Client: The target is a DUF4325 domain-containing protein from Hydrogenothermaceae: MVVIKVKEIFNQDMLGSRENGLILRQKVEEELSRSSIVVIDFEGIDLTTQGFVDEFIGVLIREKGLDFVREHIKIKNASDFVKLIIQLVISYSKKAA

The starting antibody Fv is: VH: QVQLQQSGPELVRPGVSVKISCKGSGHTFTFGAIHWVRQSHVKSLEWIGVITRMFGLTNYNQRFKGKATMTVDKSSSTAYLELARLTSEDSAIYYCSRRTGGSRGGLEYWGQGTTLTVSS VL: DIMLTQSPLSLPVSLGDQASISCRSSQGSRNLLFGAEYEWYLQKPGQSPKLLIYKASKKYSGVPDRFSGSGSGTDFILKISRVEAEDLGVYYCFQNFNFNYTFGGGTKLEIK

The two are predicted to dock like this:
């Protein structure tokens, strides 16, 4: 089990852009090559954009399926905002897959 | 200091709808999420759902889908809970609540509650 | 659906006693995208619920040191080291699990 602390990567309270989402997704994919479970810790992150979340986890859902993401990725310390944006992205990503 | 002010008590007949308001103070309301909770004598505390102010994104307790509709009005810093097709089982105290400081803690702020009585 | 079962439903005590309240989840965090985060609330008669503990064990600002929360997995406990009169009321655990938020049924802390 590996923990990725999002605040340590970006050092920002609010995260946007697909470019940053890609950075996080590549980190997640790298750690998944070494561990069956990756924990993504959103402590210190108050808000994200939909584009950031889509690139980091929406793409994973569309490529690998929601069951894979649920089994291998855990999200901790997310604010209500971040949780609901993730839920939105999950909702439309499973429809598109 | 953050305060949540809810609309007053409602006495209504079965079959109608009611809309409860929750007005928050200040700029901090922009990033927060509003939780709705009801409390009846029979079922104690029940979580109804959560709505964000910034995007109006919602998540509902499955048991309240079709019964409850949550909305927000950014210009007035007000969240709303609409309850449809009321029955006596909907009689309860309805609370709005939210987390402190970017939603990192528990539900610190609670409205005073809105008592809904659905009479036959 | 995730259920939170609190035990006991009623806890009669004498002032100064230690009190212990249990909250058990019907479902663990395995295969859930969001880990479970547990909170404890106290509701006194005629009042809205008040936050005591968040993230299972962190005391909210102004909560006396006699309160402590602990637990992991599906089993969580709130302890009061020495019960005072202001502690009487109904205690609720609260859990957020994978987009689901659930209250326990409550535990009434009352005088023997």
């Amino acid at each position: 089990m590996v923990v990725i602390k999002v605040k340590e990567i970006f050092n920002q309270d609010m995260l946007g852009s697909r470019e940053n989402g890609l950075i996080l997704r590549q980190k997640v994919e790298e750690e998944l090559s070494r561990s069956s479970i990756v924990v993504i810790d959103f402590e210190g992150i108050d808000l994200t954009t939909q584009g950031f979340v889509d690139e980091f986890i929406g793409v994973l859902i569309r490529e690998k399926g929601l069951d894979f993401v649920r089994e291998h990725i855990k999200i901790k310390n997310a604010s209500d905002f971040v949780k609901l944006i993730i839920q939105l992205v999950i909702s439309y990503s499973k429809k598109a897959a | 200091q953050v305060q949540l002010q809810q609309s007053g008590p409602e006495l209504v007949r079965p079959g109608v709808s009611v809309k409860i308001s929750c007005k928050g103070s200040g700029h901090t309301f922009t990033f927060g999420a509003i939780h709705w909770v009801r409390q009846s004598h029979v079922k104690s505390l029940e979580w109804i759902g959560v709505i964000t102010r910034m995007f109006g994104l919602t998540n509902y307790n499955q048991r309240f889908k079709g019964k409850a509709t949550m909305t927000v009005d950014k210009s007035s810093s007000t969240a709303y809970l609409e309850l449809a097709r009321l029955t006596s089982e909907d009689s309860a105290i309805y609370y709005c609540s939210r987390r402190t400081g970017g939603s990192r803690g528990g539900l610190e702020y609670w409205g005073q509650g809105t008592t809904l009585t659905v009479s036959s | 659906d995730i259920m939170l079962t609190q035990s006991p439903l009623s806890l009669p005590v004498s002032l100064g006693d230690q009190a212990s309240i249990s909250c058990r989840s019907s479902q663990g965090s395995r295969n859930l995208l969001f880990g479970a985060e547990y909170e404890w609330y106290l509701q006194k008669p005629g009042q809205s619920p008040k936050l005591l503990i968040y993230k299972a064990s962190k005391k909210y600002s102004g909560v006396p040191d006699r309160f402590s929360g602990s637990g992991s997995g599906t089993d969580f406990i709130l302890k009061i080291s020495r019960v005072e009169a202001e502690d009487l009321g109904v205690y609720y655990c609260f859990q957020n699990f994978n987009f689901n938020y659930t209250f326990g049924g409550g535990t009434k802390l009352e005088i023997k």

Where does it sit?

Consultant: It covers the target's helix from D80 to I90, the strand from I73 to K76, and nearby loops. Numbering is sequential along each chain, and residues without a chain label are the target's. All structures and binding effects here come from computation, not experiment.

Client: What does light-chain N31D/F34V do?

Consultant: In CDR-L1, light-chain N31 grazes R70, E71 and K74, while light-chain F34 packs against I75, K83 and I86. The pair is predicted to improve binding and becomes the reference. The aspartate only brushes K74 and the valine keeps just K83, but light-chain L33 and F99 gain packing. A smaller side chain may let those neighbours settle closer, though either mutation could be responsible.

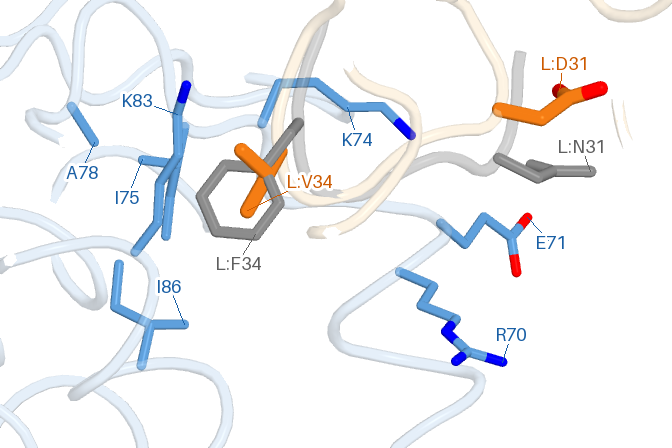
Light-chain N31D/F34V near K74, I75 and K83, with old side chains gray, new ones orange and target residues blue. These views use one predicted model apiece and draw its polar contacts as dashes; only those that persist from model to model count as bonds in the text.

Client: And heavy-chain G102K/R104F with light-chain F99Q?

Consultant: In this reference, both CDR-H3 residues make only glancing contact, while light-chain F99 in CDR-L3 lies against K83, I86, Q87 and I90. The predictions show impaired binding. The lysine reaches D46 and the new phenylalanine meets G44, I45 and S79, but the glutamine retains only Q87. Lost aromatic packing on the helix may outweigh the gains.

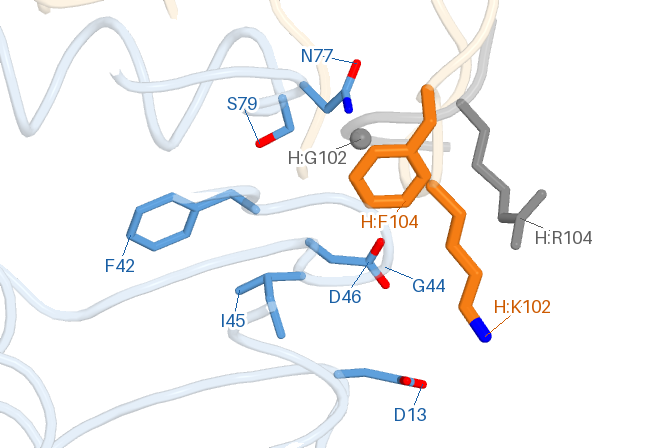
Heavy-chain G102K/R104F beside G44, I45, D46 and S79.

Client: What about light-chain L33V?

Consultant: This leucine nestles among I57, V69, I73, I75 and I90, and pairs backbones with I75. Valine is predicted to impair binding. It keeps the backbone hydrogen bond but loses I57 and I73, so it is probably too short for this hydrophobic patch.

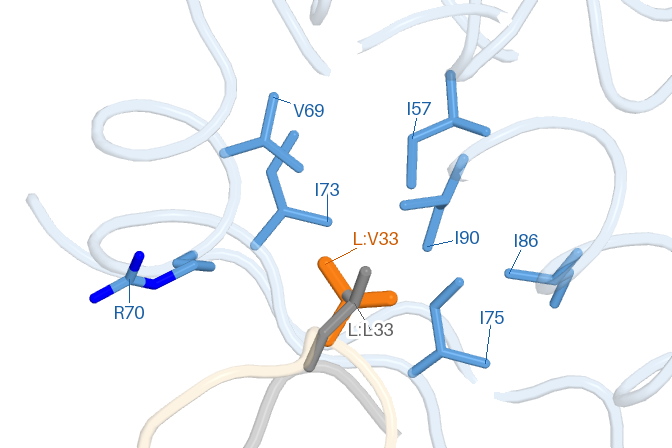
Light-chain L33V among I57, V69, I73, I75 and I90.

Client: Light-chain E37L?

Consultant: The CDR-L1 glutamate forms a salt bridge with K83 and a hydrogen bond to the N77 backbone. Predicted binding hardly changes, so the reference stays. Leucine merely skims both residues, suggesting that those polar bonds contribute little overall.

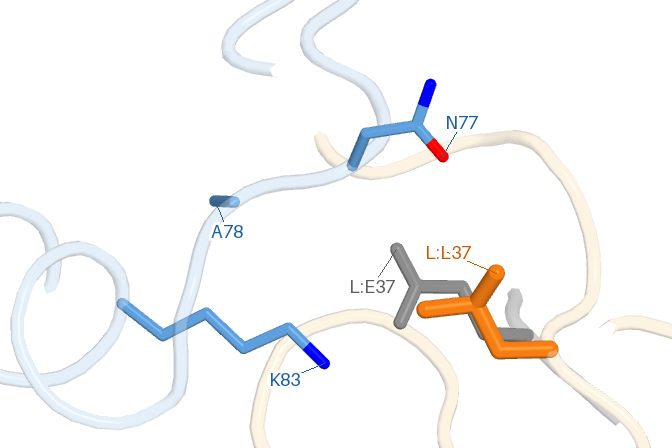
Light-chain E37L near N77 and K83.

Client: How does heavy-chain A33S fare?

Consultant: The alanine, in CDR-H1, rests against D80. Serine is predicted to improve binding and joins the reference. It keeps that packing and adds a hydrogen bond to D80, probably helping satisfy an enclosed carboxylate with little added bulk.

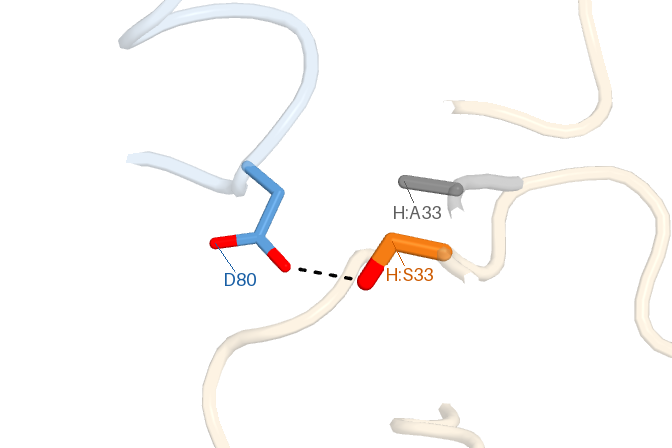
Heavy-chain A33S beside D80.

Client: What happens with heavy-chain G105E and light-chain G35I/F97G?

Consultant: Light-chain G35 just brushes I75, and the other two have no lasting target contact. This round is predicted to improve binding greatly, and all three carry forward. The isoleucine packs on K74 and pairs backbones with I75. The new glycine grazes K83, light-chain N96 and N98 gain backbone hydrogen bonds to K83, and the glutamate stays clear of the target. Better seating of the light-chain loops is plausible, but no single mutation can take the credit.

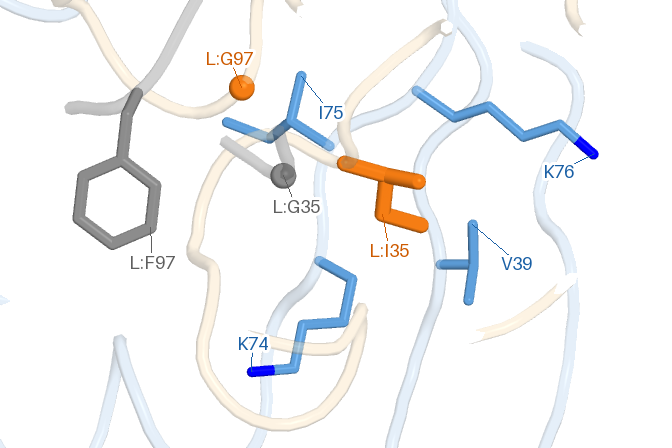
Light-chain G35I/F97G, with V39, K74, I75 and K76.

Client: And heavy-chain R99L?

Consultant: This CDR-H3 arginine makes a salt bridge with D80. Binding is predicted to stay about level, and the mutation is not kept. Leucine hardly reaches D80, whose other hydrogen-bond partners may suffice.

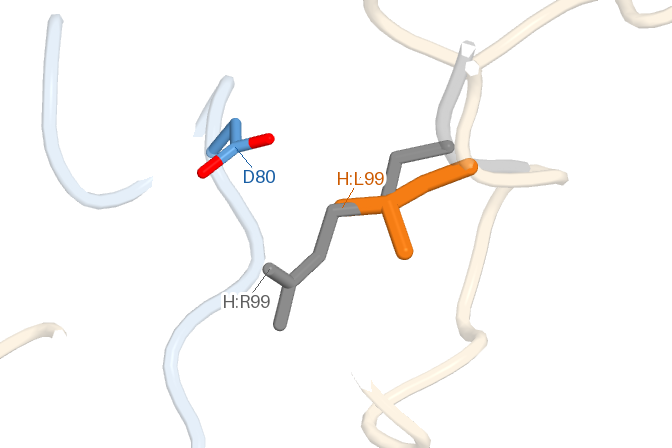
Heavy-chain R99L beside D80.

Client: Heavy-chain F55N/G102R?

Consultant: The phenylalanine, in CDR-H2, leans on F81, and the glycine skims D46. Modelled binding is essentially unchanged, leaving the reference in place. Asparagine still meets F81 and arginine forms a salt bridge with D46, while heavy-chain L57 loses F81. The effects may be small or may cancel.

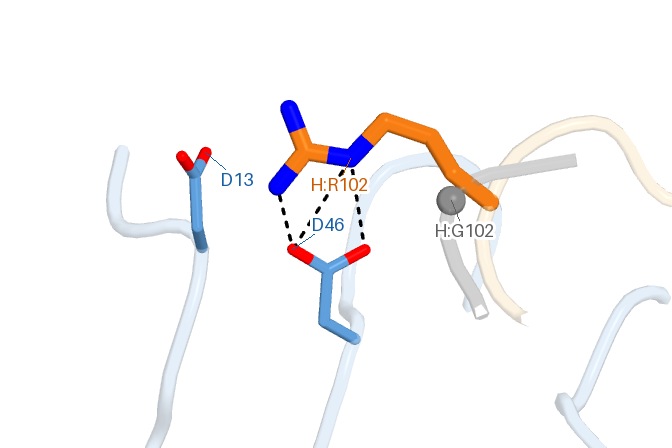
Heavy-chain G102R near D13 and D46.

Client: What of heavy-chain T52V with light-chain N98E?

Consultant: The CDR-H2 threonine packs against F81, and the CDR-L3 asparagine has a backbone hydrogen bond with K83. Together, the mutations are predicted to impair binding. Valine adds L84, but the glutamate trades the K83 bond for a salt bridge with R70, and several heavy-chain contacts fade. This round cannot separate the causes.

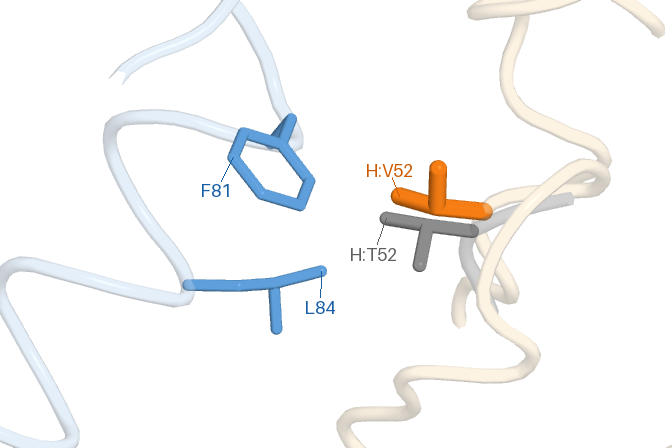
Heavy-chain T52V against F81 and L84.

Client: How about heavy-chain G101L/G102R with light-chain K58N?

Consultant: Both glycines lie loosely near D46, the first also near S79, while the CDR-L2 lysine has no consistent contact. No real change in binding is predicted, and none is retained. Leucine packs on D46 and L47, arginine pairs with D46, and asparagine remains uninvolved. Heavy-chain F31 and M54 lose contacts on that same loop, so one grip may simply replace another.

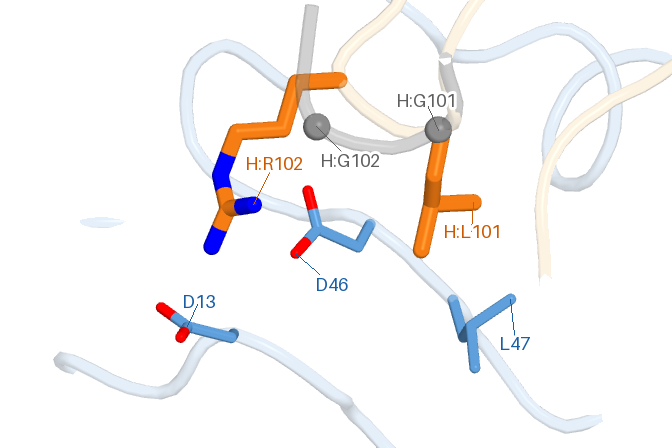
Heavy-chain G101L/G102R beside D46 and L47.

Client: And light-chain N98E alone?

Consultant: The starting point is again the asparagine's backbone bond with K83. By itself, this mutation is predicted to impair binding. The R70 salt bridge reappears, while both this position and light-chain Y101 let go of K83. Reaching for R70 likely draws CDR-L3 from a better position.

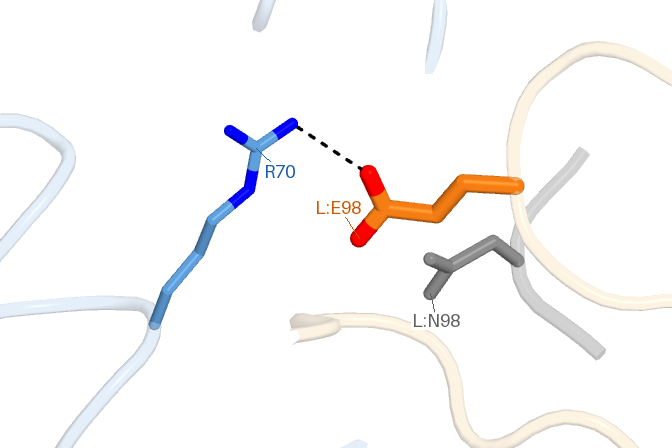
Light-chain N98E near R70.

Client: What about heavy-chain F55N with light-chain V34F?

Consultant: The heavy-chain phenylalanine contacts F81, and the light-chain valine contacts K83. Impaired binding is the prediction. Asparagine keeps F81, and the restored ring regains I75 and I86, so contacts alone do not explain the loss. Since heavy-chain F55N was tolerated in another pairing, the bulky light-chain ring is the likelier cause, though it is not isolated.

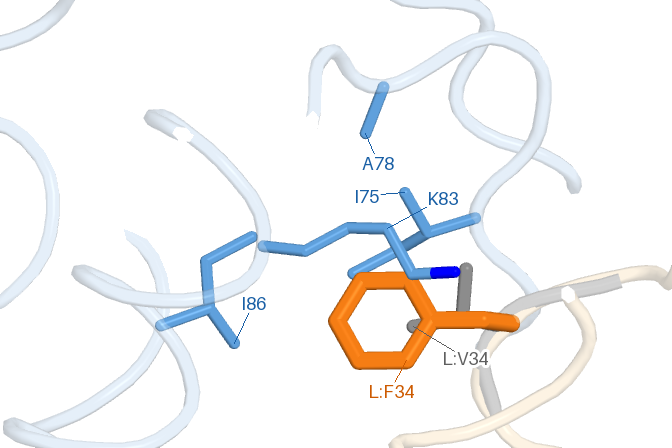
Light-chain V34F among I75, K83 and I86.

Client: Heavy-chain F31Y/F55R with light-chain I35L?

Consultant: Heavy-chain F31 covers M14, D46 and L47, and heavy-chain F55 meets F81. The isoleucine packs on K74 and pairs backbones with I75. Predicted binding holds steady, as does the reference. Tyrosine loses M14, arginine keeps F81, and leucine adds K76 while preserving the backbone bond. Most of the interface survives, which probably explains the tolerance.

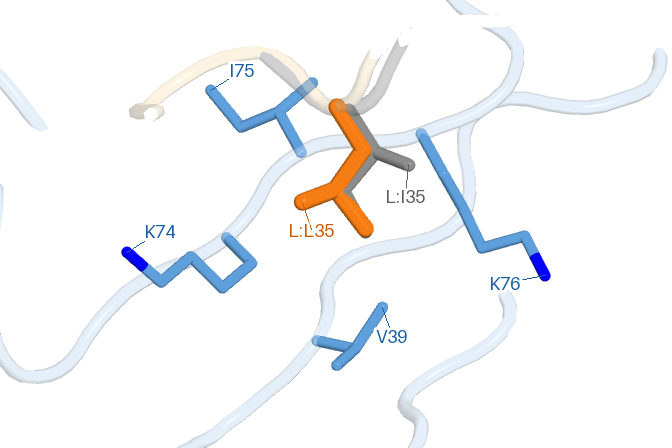
Light-chain I35L along K74, I75 and K76.

Client: And heavy-chain T58I with light-chain N98M/F99E?

Consultant: The threonine grazes L84, the asparagine has its K83 backbone bond, and the phenylalanine spans K83, I86, Q87 and I90. This set is predicted to impair binding. Isoleucine remains peripheral, methionine takes over the ring's contacts without the backbone bond, and glutamate only brushes Q87. Light-chain Y101 also releases K83, suggesting that the rearranged loop fits less well.

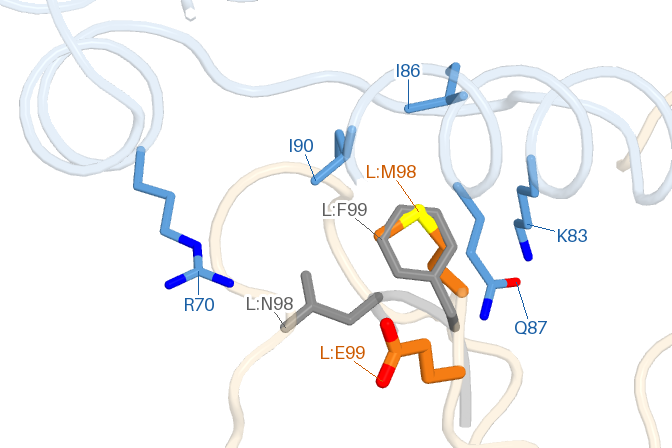
Light-chain N98M/F99E beside K83, I86, Q87 and I90.

Client: What does heavy-chain F55N/R99L give?

Consultant: These residues supply packing on F81 and a salt bridge to D80, respectively. Binding comes out much the same in the predictions, so neither is adopted. Asparagine still touches F81 and leucine scarcely touches D80, again suggesting that the ring and the charge are dispensable.

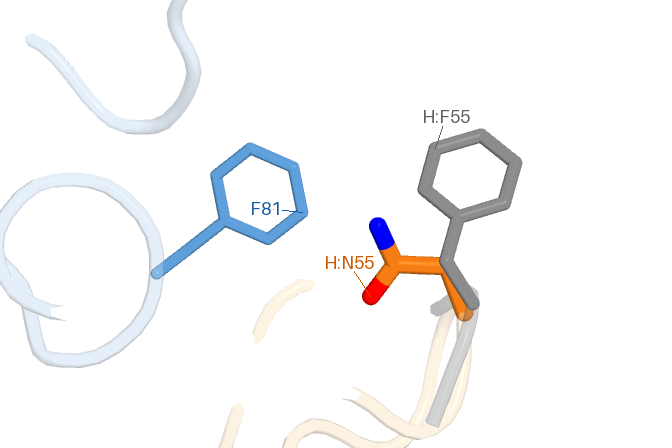
Heavy-chain F55N beside F81.

Client: Heavy-chain M54L?

Consultant: The CDR-H2 methionine rests on L47. The swap leaves predicted binding about where it was. Leucine packs on F81 instead, apparently exchanging one hydrophobic contact for a comparable one.

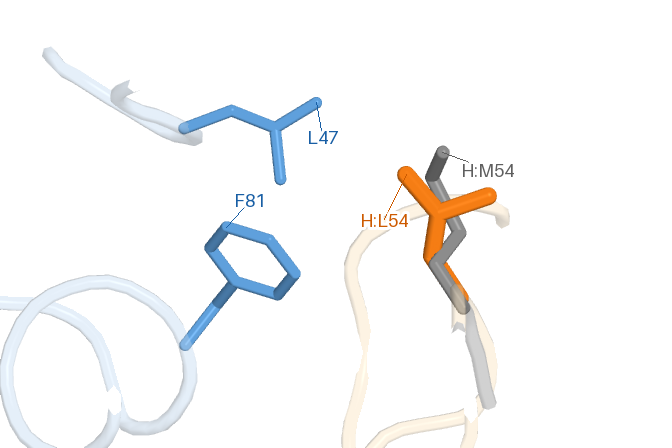
Heavy-chain M54L with L47 and F81.

Client: Which design is best overall?

Consultant: The reference carrying heavy-chain A33S/G105E and light-chain N31D/F34V/G35I/F97G. It is predicted to bind far better than the start, with a confidently modelled interface.

Its sequence is: VH: QVQLQQSGPELVRPGVSVKISCKGSGHTFTFGSIHWVRQSHVKSLEWIGVITRMFGLTNYNQRFKGKATMTVDKSSSTAYLELARLTSEDSAIYYCSRRTGGSREGLEYWGQGTTLTVSS VL: DIMLTQSPLSLPVSLGDQASISCRSSQGSRDLLVIAEYEWYLQKPGQSPKLLIYKASKKYSGVPDRFSGSGSGTDFILKISRVEAEDLGVYYCFQNGNFNYTFGGGTKLEIK

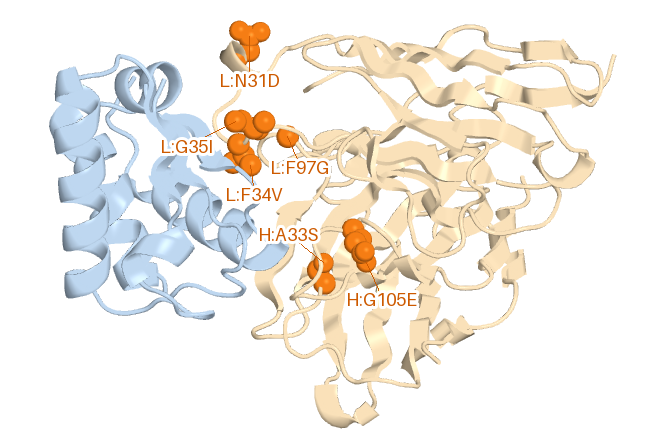
The final complex, with the target pale blue, the binder pale orange and side chains that differ from the start as orange spheres.

Client: So what does this target want?

Consultant: The predictions favor backbone pairing with I75 through light-chain L33 and I35, with leucine's reach at 33 and, probably, a compact residue at 34. For D80, they favor hydrogen-bond donors: heavy-chain S33 and H35, and light-chain Y101. Along the helix, they favor light-chain N98 holding K83 and the ring of light-chain F99 covering I86 and I90, although that ring is only ever replaced alongside other mutations. Heavy-chain 54 and 55 look more forgiving.

They argue against shortening light-chain L33 or putting glutamate at light-chain 98, and caution against polar residues at light-chain 99. New salt bridges to D46 or R70 bring no predicted gain in these rounds, so snug packing and well-placed hydrogen bonds look like the better priorities.